# Substitutions in a nanobody against an ABM domain-containing protein

Target, an ABM domain-containing protein: MNAAQKPRVTDGHVVTVYFQVRSEHLDDFRQAILENAHASLTLEFGCLAFDVCEDVERQKFFLYELYTSARAFAEHLETTHFKAFDSMSSKWISDKTVTQYARLTSGVPAMQHEED

Starting nanobody, numbered sequentially rather than by an antibody scheme: QVQLVESGGGLVQAGGSLRLSCAASGNLYNVRKVGWYRQTPGSQRELVATILYIGGRFAGNTNYVDSVKGRFTISGDNAKNTVYLQMSSLKPEDTAVYYCNLLGLDPVGRAIVDYWGQGTQVTVSS

In silico complex, binder last:
């Protein structure tokens, strides 16, 4: 059986995060979240994307995170770099919303073209 | 489709050196991580080293398992799409089958895929 070269295929696990940041802490928060994003991408096998976006006018941040699985996200929450960030940032933010999604990878409905 | 060709394994005495190579071909634009894993019989594959890969190029951000830090170096050659694992100061406990791995998104950017080589045996004698 020579299936060892066939790729494994998964859909992935998406996490989005919104932060409202207190204006006097924007510079500290920005530095810390970028350091956490860098550590997550570098040190965590299962972290494939960690995009940090800033709404400067409203002092909000949006994160888009892609993990290989829900287990990979659970492992992220146990890392030293996440725990350090979470502890520090709690003093700098007024609101945080975390939402998780099962990622869907097919965008073309088969029913519209053929196959049933 | 992505293909991986590993080479460089063999028998070496403790304290010796080997360089593993993994040449990758195909559409690699959406690959995000490239790495080496190793496996002994009866155990799960263990991460050895990784290097980030962005936009079809090695990015240079590397990570190592503690047991190989200071002894192993992962690097990439963008012109050849080849990743290397330079292994020095080899120990008998480094004996394993070493696998090249690519992890990222498929060419259209939808599914997460990982690609594995066939493996190359490294045997370190005492």
């Amino acid at each position: 059986m020579n299936a060892a070269q066939k790729p494994r295929v998964t859909d992935g696990h998406v996490v989005t995060v919104y932060f409202q940041v207190r204006s006097e802490h924007l510079d500290d928060f920005r530095q810390a979240i970028l350091e956490n994003a860098h550590a997550s991408l570098t040190l965590e096998f299962g972290c494939l994307a960690f995009d940090v976006c800033e709404d400067v006018e409203r002092q909000k941040f949006f994160l888009y995170e892609l993990y290989t699985s829900a287990r990979a996200f659970a492992e992220h929450l146990e890392t030293t770099h996440f725990k350090a960030f979470d502890s520090m940032s709690s003093k700098w933010i007024s609101d945080k919303t975390v939402t998780q999604y099962a990622r869907l990878t097919s965008g073309v409905p088969a029913m519209q073209h053929e196959e049933d | 489709q992505v293909q991986l060709v590993e080479s460089g394994g063999g028998l070496v005495q403790a304290g010796g050196s080997l360089r593993l190579s993994c040449a990758a071909s195909g559409n690699l634009y959406n690959v995000r991580k490239v790495g080496w894993y190793r496996q002994t019989p009866g155990s799960q594959r263990e991460l050895v080293a990784t290097i980030l890969y962005i936009g079809g190029r090695f990015a240079g951000n590397t990570n190592y398992v503690d047991s190989v830090k200071g002894r192993f170096t992962i690097s990439g050659d963008n012109a050849k799409n080849t990743v290397y694992l330079q292994m020095s100061s080899l120990k008998p406990e480094d004996t394993a089958v070493y696998y090249c791995n690519l992890l990222g998104l498929d060419p259209v950017g939808r599914a997460i895929v990982d690609y594995w080589g066939q493996g190359t045996q490294v045997t370190v004698s005492s």

All structures and effects on binding described here are computed predictions, not measurements.

1. The first mutant carries I112Y in the nanobody's CDR3. I112 packs against target L48, L66 and T68 and shares a backbone hydrogen bond with target T10. The predicted verdict is detrimental relative to the reference, the best design so far, which here is the starting nanobody. The mutant has no reliable placement on the target. A plausible reason is that this largely nonpolar patch suits a compact aliphatic group better than a long ring with a polar tip.

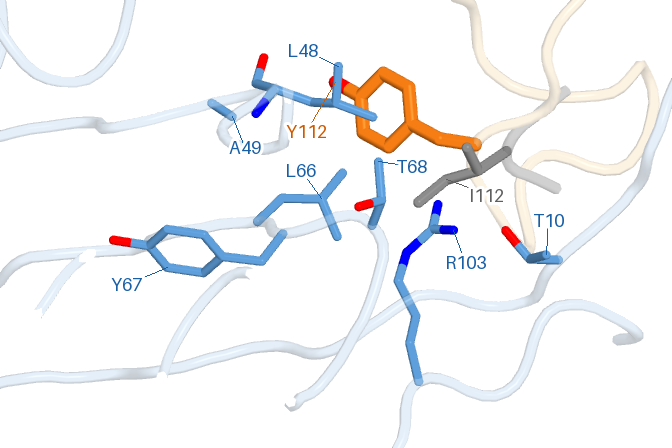
I112Y is overlaid on the reference pose near target T10, L48, L66 and T68, with the old side chain gray, the new one orange and target residues blue. Only one of the repeated predictions is pictured each time, with dashes for its possible hydrogen bonds; some don't hold up in repeat predictions, and the text doesn't count them.

2. Y115S replaces a CDR3 tyrosine that rests against target P7. With serine in place, predicted binding is far weaker than for the reference, and the arrangement of the complex becomes uncertain. Aromatic rings often stack well on proline, and serine is probably too small and polar to supply an equivalent surface.

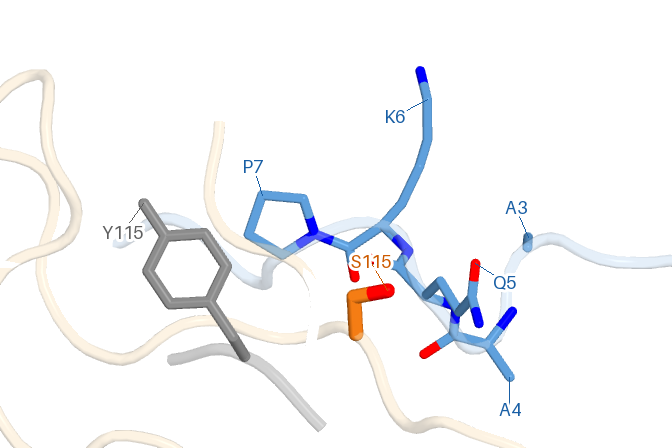
Y115S is overlaid on the reference pose beside target residues A3 through P7.

3. R32F+L52I alters two residues at the margin of the interface: R32 in CDR1 grazes target L48, and L52 in CDR2 grazes target L41 and T42. The model indicates that the pair greatly weakens the interface. No dependable binding mode emerges. The lost charge or the altered branching could be responsible, but such light contacts do not explain so large an effect.

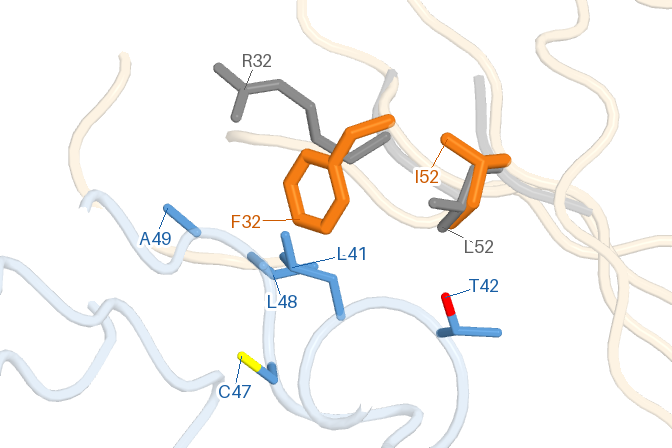
R32F+L52I is overlaid on the reference pose near target L41, T42 and L48.

4. K33V shortens a CDR1 lysine that donates hydrogen bonds to the backbone of target L41, E44 and C47. The substitution is predicted to be strongly detrimental, and the nanobody cannot be placed with confidence. Lysine's ammonium group can serve several carbonyl oxygens at once, so it probably anchors the nanobody at this target loop. Valine has neither the reach nor a side-chain donor.

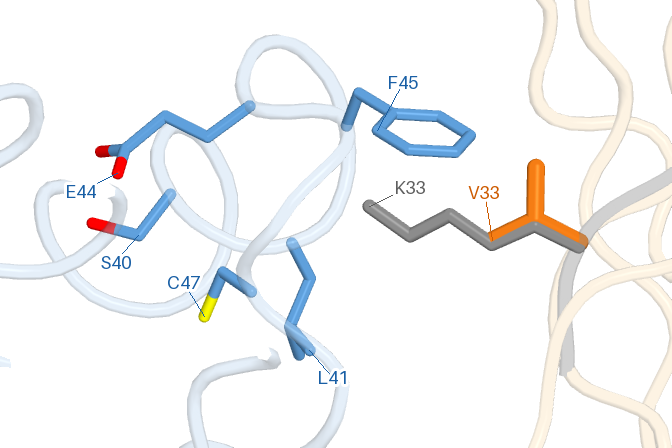
K33V is overlaid on the reference pose among target L41, E44, F45 and C47.

5. Y115M exchanges the tyrosine lying on target P7 for methionine. Computed binding is about the same as for the reference, which is retained. M115 also lies against the proline. Taken with the serine result, this suggests that the contact depends on a sizeable nonpolar surface and needs neither an aromatic ring nor a hydroxyl.

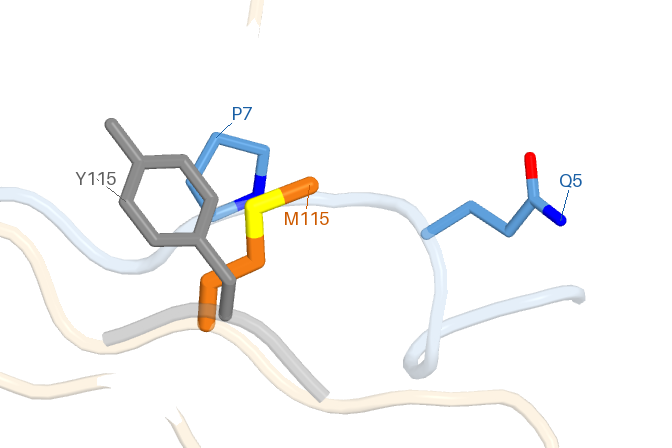
Y115M is shown with target Q5 and P7.

6. K33F puts an aromatic ring in place of the lysine bonded to the backbone of target L41, E44 and C47. According to the model, the interface is much weaker, with no trustworthy geometry for the complex. Small and large hydrophobic replacements thus fare alike, which points to hydrogen bonding, perhaps aided by positive charge, as the contribution of K33.

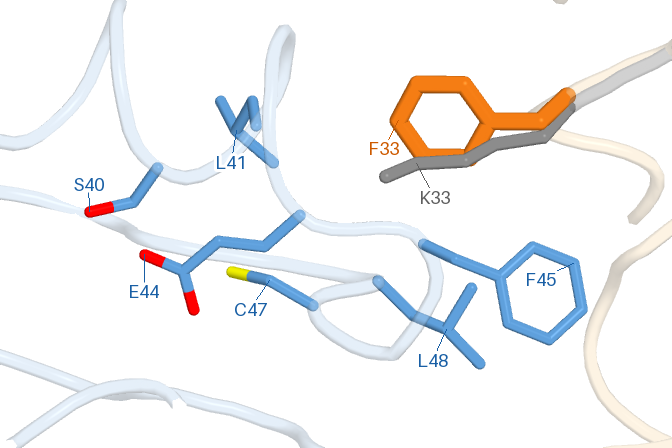
K33F is overlaid on the reference pose near target L41, E44, F45 and C47.

7. L105V trims a CDR3 leucine that only brushes target L66 and R103. The computed effect is severely detrimental, and the mutant's position on the target is uncertain. The original contacts offer little explanation. Valine is shorter and branches closer to the backbone, so it may alter the shape of the loop.

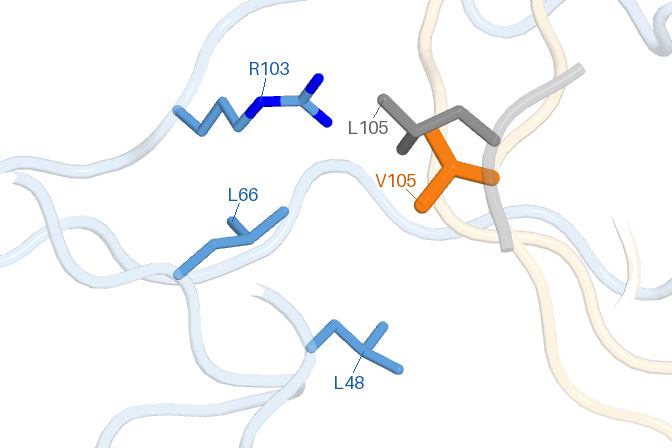
L105V is shown with target L48, L66 and R103.

8. G109E+I112H makes two changes in CDR3. G109 is in marginal contact with target R103, while I112 bonds to the backbone of target T10 and covers target L48, L66 and T68. With both substitutions, binding is expected to be far weaker than for the reference. No convincing complex is obtained. Histidine may be a poor match for the nonpolar patch, as tyrosine seems to be, although its effect cannot be separated from that of the glutamate.

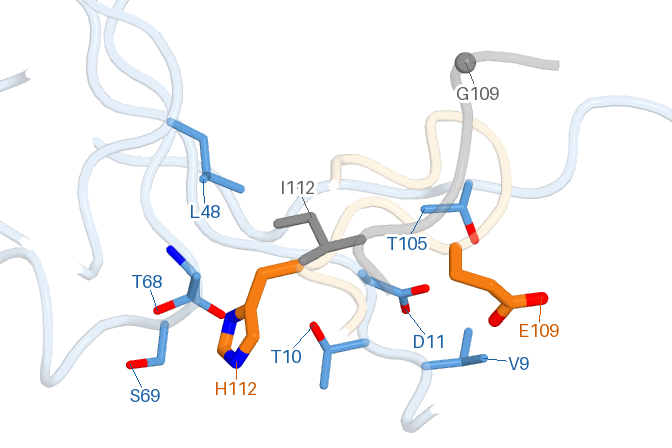
G109E+I112H is overlaid on the reference pose near target T10, L48, T68 and T105.

9. L52T+Y115A shrinks both the leucine that skims target L41 and T42 and the tyrosine on target P7. The model finds a greatly weakened interface and gives no reliable orientation. Loss of nonpolar bulk at position 115 would agree with the serine and methionine mutants, but L52T may also contribute.

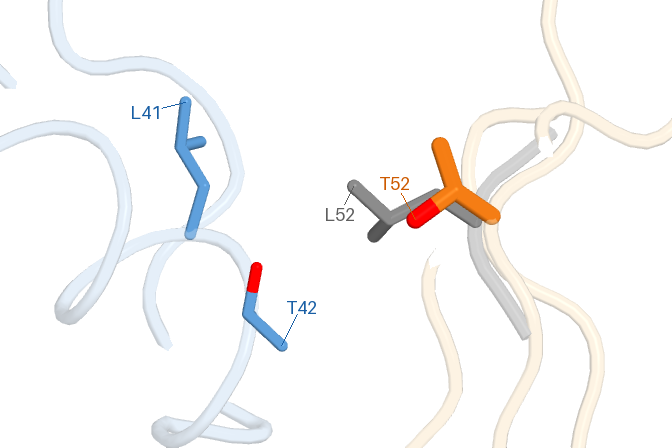
L52T is overlaid on the reference pose beside target L41 and T42.

10. Y53R+G109A changes a CDR2 tyrosine with no persistent target contact and the glycine at the edge of target R103. The predicted verdict is beneficial, and the double mutant becomes the reference. A109 now packs against target G107, whereas R53 has no lasting partner. The added methyl group may help, or arginine may act indirectly through charge or loop shape; neither substitution is tested alone.

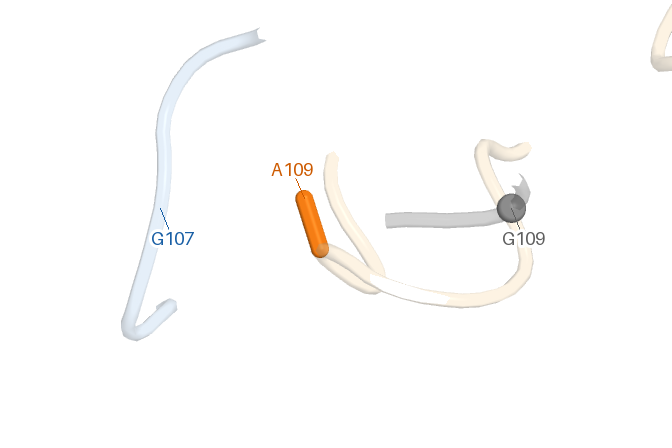
G109A is shown near target G107, with the earlier nanobody overlaid on the mutant's pose.

11. R53F+I112V replaces the unpartnered arginine and removes one carbon from the isoleucine seated on the patch around target L48. With this pair in place, modelled binding is far weaker than for the reference. The mutant lacks a well-defined binding mode. Every replacement of I112 so far accompanies a loss, which suggests a close steric fit, though removal of R53 could also account for this result.

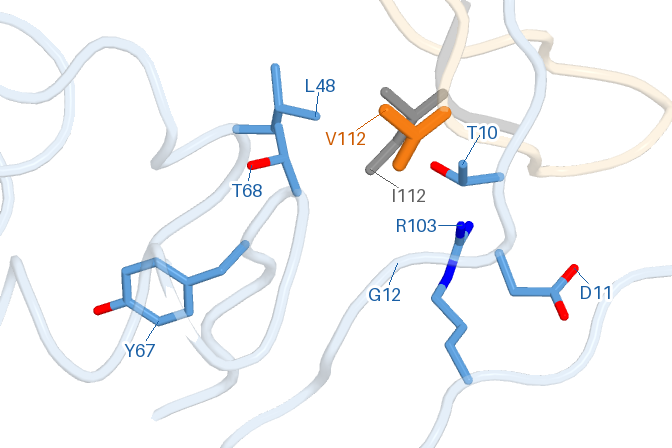
I112V is shown with target T10, D11, L48, T68 and their neighbors.

12. V34W+L105Y introduces large aromatic groups at CDR1 V34, which has no consistent target contact, and at L105, which lightly touches target L66 and R103. The model reports a much weaker interface, with no secure placement. The residue at position 34 probably faces the nanobody's core, where tryptophan could disturb the neighboring K33. Tyrosine might separately crowd CDR3, and the contacts do not distinguish these possibilities.

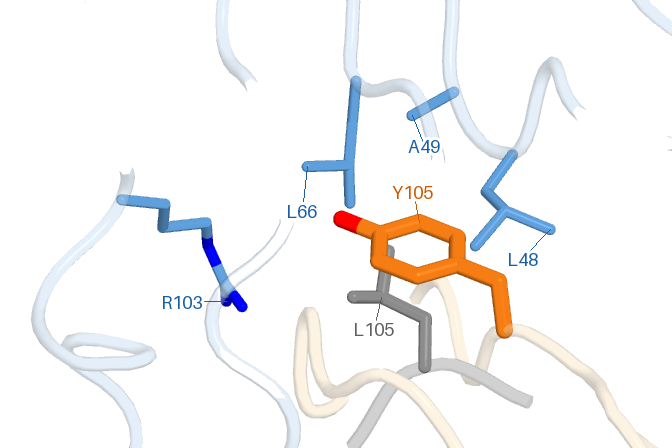
L105Y is shown with target L48, A49, L66 and R103.

13. D114N neutralizes a CDR3 aspartate that, in the reference, engages target R8 through a salt bridge, packing and a backbone hydrogen bond. The substitution is computed to be beneficial and is carried forward. N114 leaves the arginine and lies against target F45. Elsewhere, the backbone of nanobody T62 gains a hydrogen bond to target H38, and A109 loses its packing with target G107. A neutral amide is probably easier to bury beside a phenyl ring than a carboxylate, and a salt bridge near the target's presumably mobile N terminus may be worth little.

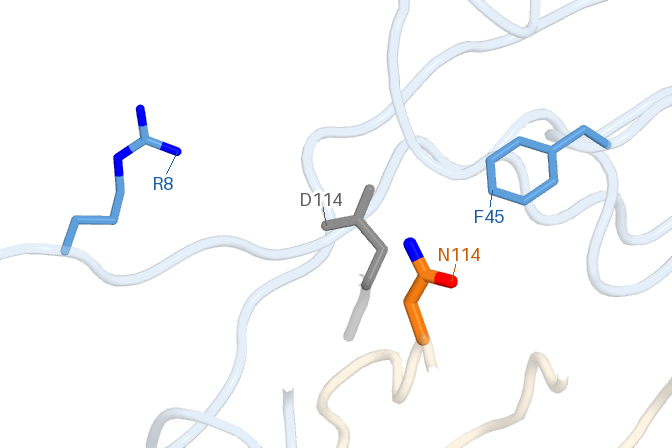
D114N is shown with target R8 and F45.

14. V113E places a negative charge on a CDR3 position that has no stable contact with the target. Predicted binding is far weaker than for the reference. E113 merely grazes target M111, but distant contacts change. Nanobody T50 loses its hydrogen bond and packing with target T42, and nanobody L47 leaves target L43. New packing of K33 and T50 against target F45, and of L103 against target T68, evidently does not compensate. The valine may help maintain a CDR3 conformation on which the wider fit depends.

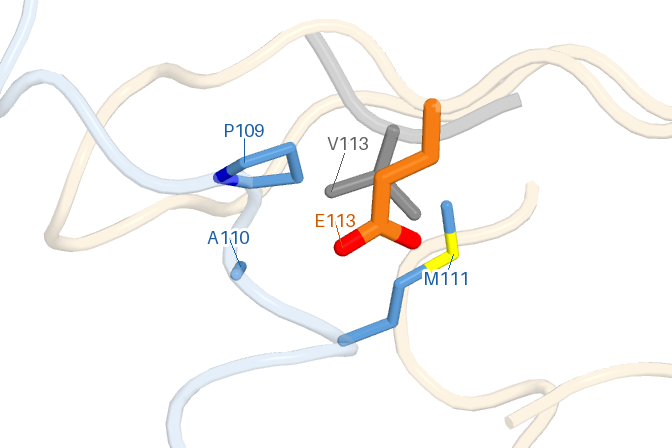
V113E is shown with target P109, A110 and M111.

15. G35Q adds a side chain at the end of CDR1, where glycine makes no regular contact with the target. The model indicates a stronger interface, and this mutant becomes the reference. Q35 lightly touches target T42, E44 and F45, while nanobody R110 gains packing against target T105. Glutamine probably occupies spare room beside the loop that K33 holds, where an amide suits the exposed backbone groups.

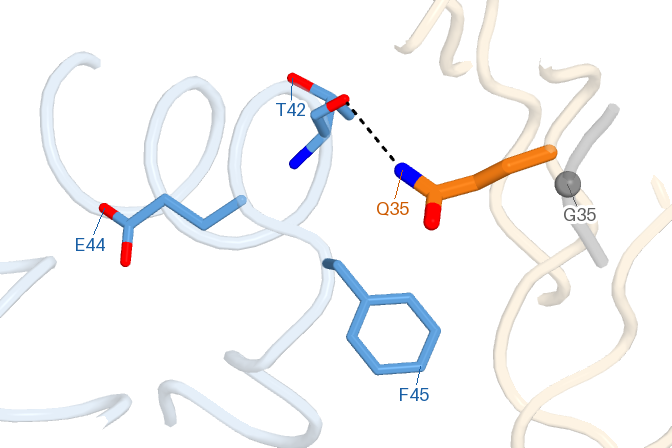
G35Q is shown with target T42, E44 and F45.

16. T50D replaces a CDR2 threonine that both packs against target T42 and hydrogen bonds to its backbone. The verdict from the prediction is strongly detrimental. The nanobody shifts, bringing its D50 and L47 against target F45, its Q35 into a hydrogen bond with that residue's backbone, and its N61 against target T42. Meanwhile K33 loses its bond to target L41, Y37 leaves target F45, and L47 leaves target L43. Charged aspartate cannot donate a hydrogen bond as threonine does, and it is probably unfavorable near backbone carbonyls and target E44.

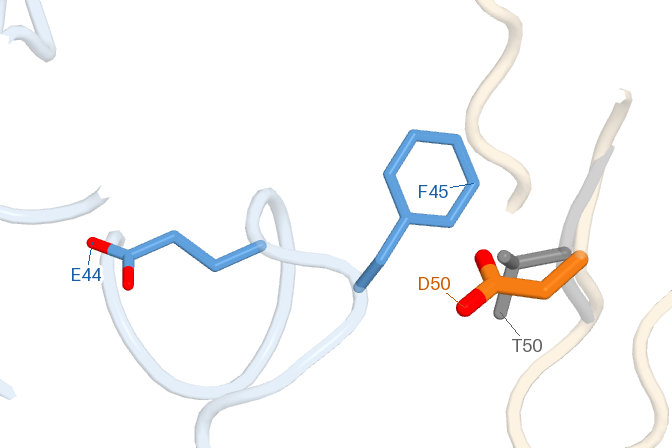
T50D is shown near target E44 and F45, with the earlier nanobody overlaid on the mutant's pose.

17. A109G+Y115L restores glycine where alanine now only brushes target T105, S106 and V108, and replaces a tyrosine that no longer keeps a target contact. With both in place, predicted binding is stronger than for the reference, and both are kept. The nanobody shifts, and the G109 backbone forms a hydrogen bond to target R103. L103 gains packing with target T68, L105 loses it with target L66, and L115 has no steady partner. Glycine's flexibility may permit the new bond, but the starting nanobody has the same glycine without it, so Y115L or earlier substitutions may matter too.

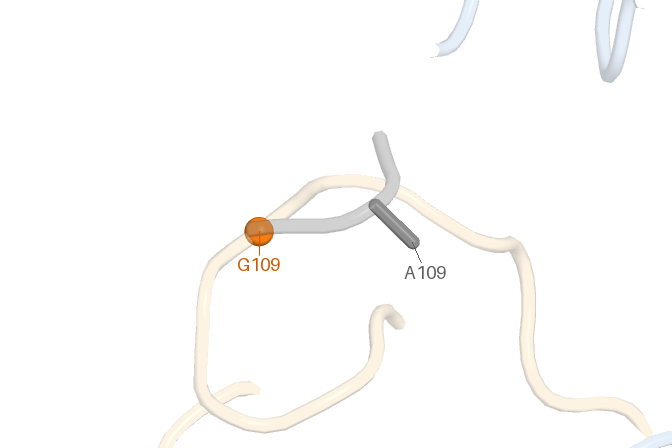
A109G is shown with the earlier nanobody overlaid on the mutant's pose and no target residue near enough to draw.

18. T50Y+N101L changes the threonine bonded to target T42 and a CDR3 asparagine in slight contact with target F45. In the model the pair greatly weakens the interface, leaving no credible arrangement of the complex. Tyrosine is probably too long to put its hydroxyl where threonine does, which would fit the sensitivity seen with T50D. A contribution from N101L cannot be excluded.

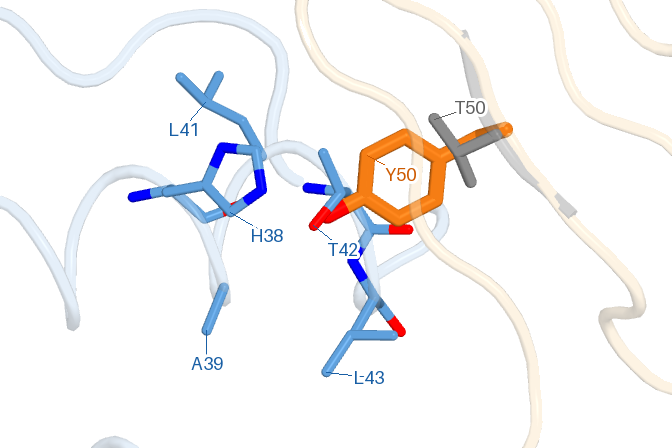
T50Y is overlaid on the reference pose near target H38, L41, T42 and L43.

The best design overall is mutant 17, which differs from the start by G35Q+Y53R+D114N+Y115L, position 109 having returned to glycine. Its complex is modelled with confidence, and its predicted binding is far better than that of the starting nanobody.

Final sequence: QVQLVESGGGLVQAGGSLRLSCAASGNLYNVRKVQWYRQTPGSQRELVATILRIGGRFAGNTNYVDSVKGRFTISGDNAKNTVYLQMSSLKPEDTAVYYCNLLGLDPVGRAIVNLWGQGTQVTVSS

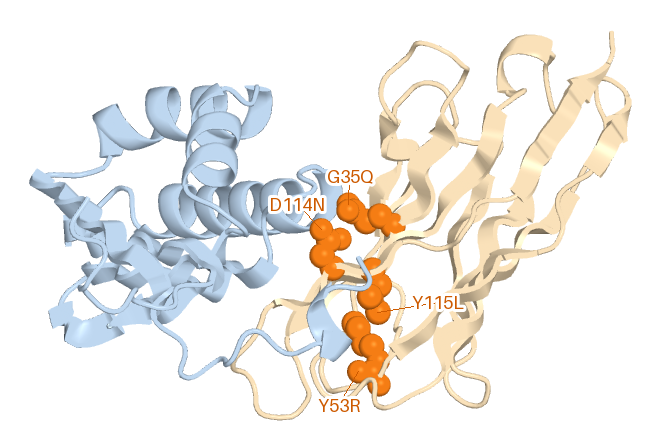
The whole final complex is shown with the target pale blue, the nanobody pale orange and the side chains that differ from the start as orange spheres.

The predictions favor a binder that offers hydrogen bond donors to the target's backbone from L41 to C47. Lysine at position 33 bonds to target L41, E44, F45 and C47, while glutamine at 35 and a small threonine at 50 bond to target T42. Packing surrounds this polar center: nanobody Y37 and W116 meet target F45, and nanobody L47, L52 and N63 cover target L41 to L43. N63 also bonds to target T42, and the T62 backbone to target H38.

In CDR3, the predictions favor aliphatic side chains around target L48, namely leucines at 103 and 105 and isoleucine at 112. The loop's backbone adds hydrogen bonds from G109 and R110 to target R103 and from I112 to target D11. Neutral asparagine is preferred to aspartate at 114. Position 115 appears to need nonpolar bulk while it rests on target P7, although that contact is absent from the final design.

The models disfavor hydrophobic replacements for K33, acidic residues at 50 or 113, valine at 105, tyrosine at 112 and serine at 115. Positions 105 and 113 also show that a residue with little direct contact is not necessarily free to change.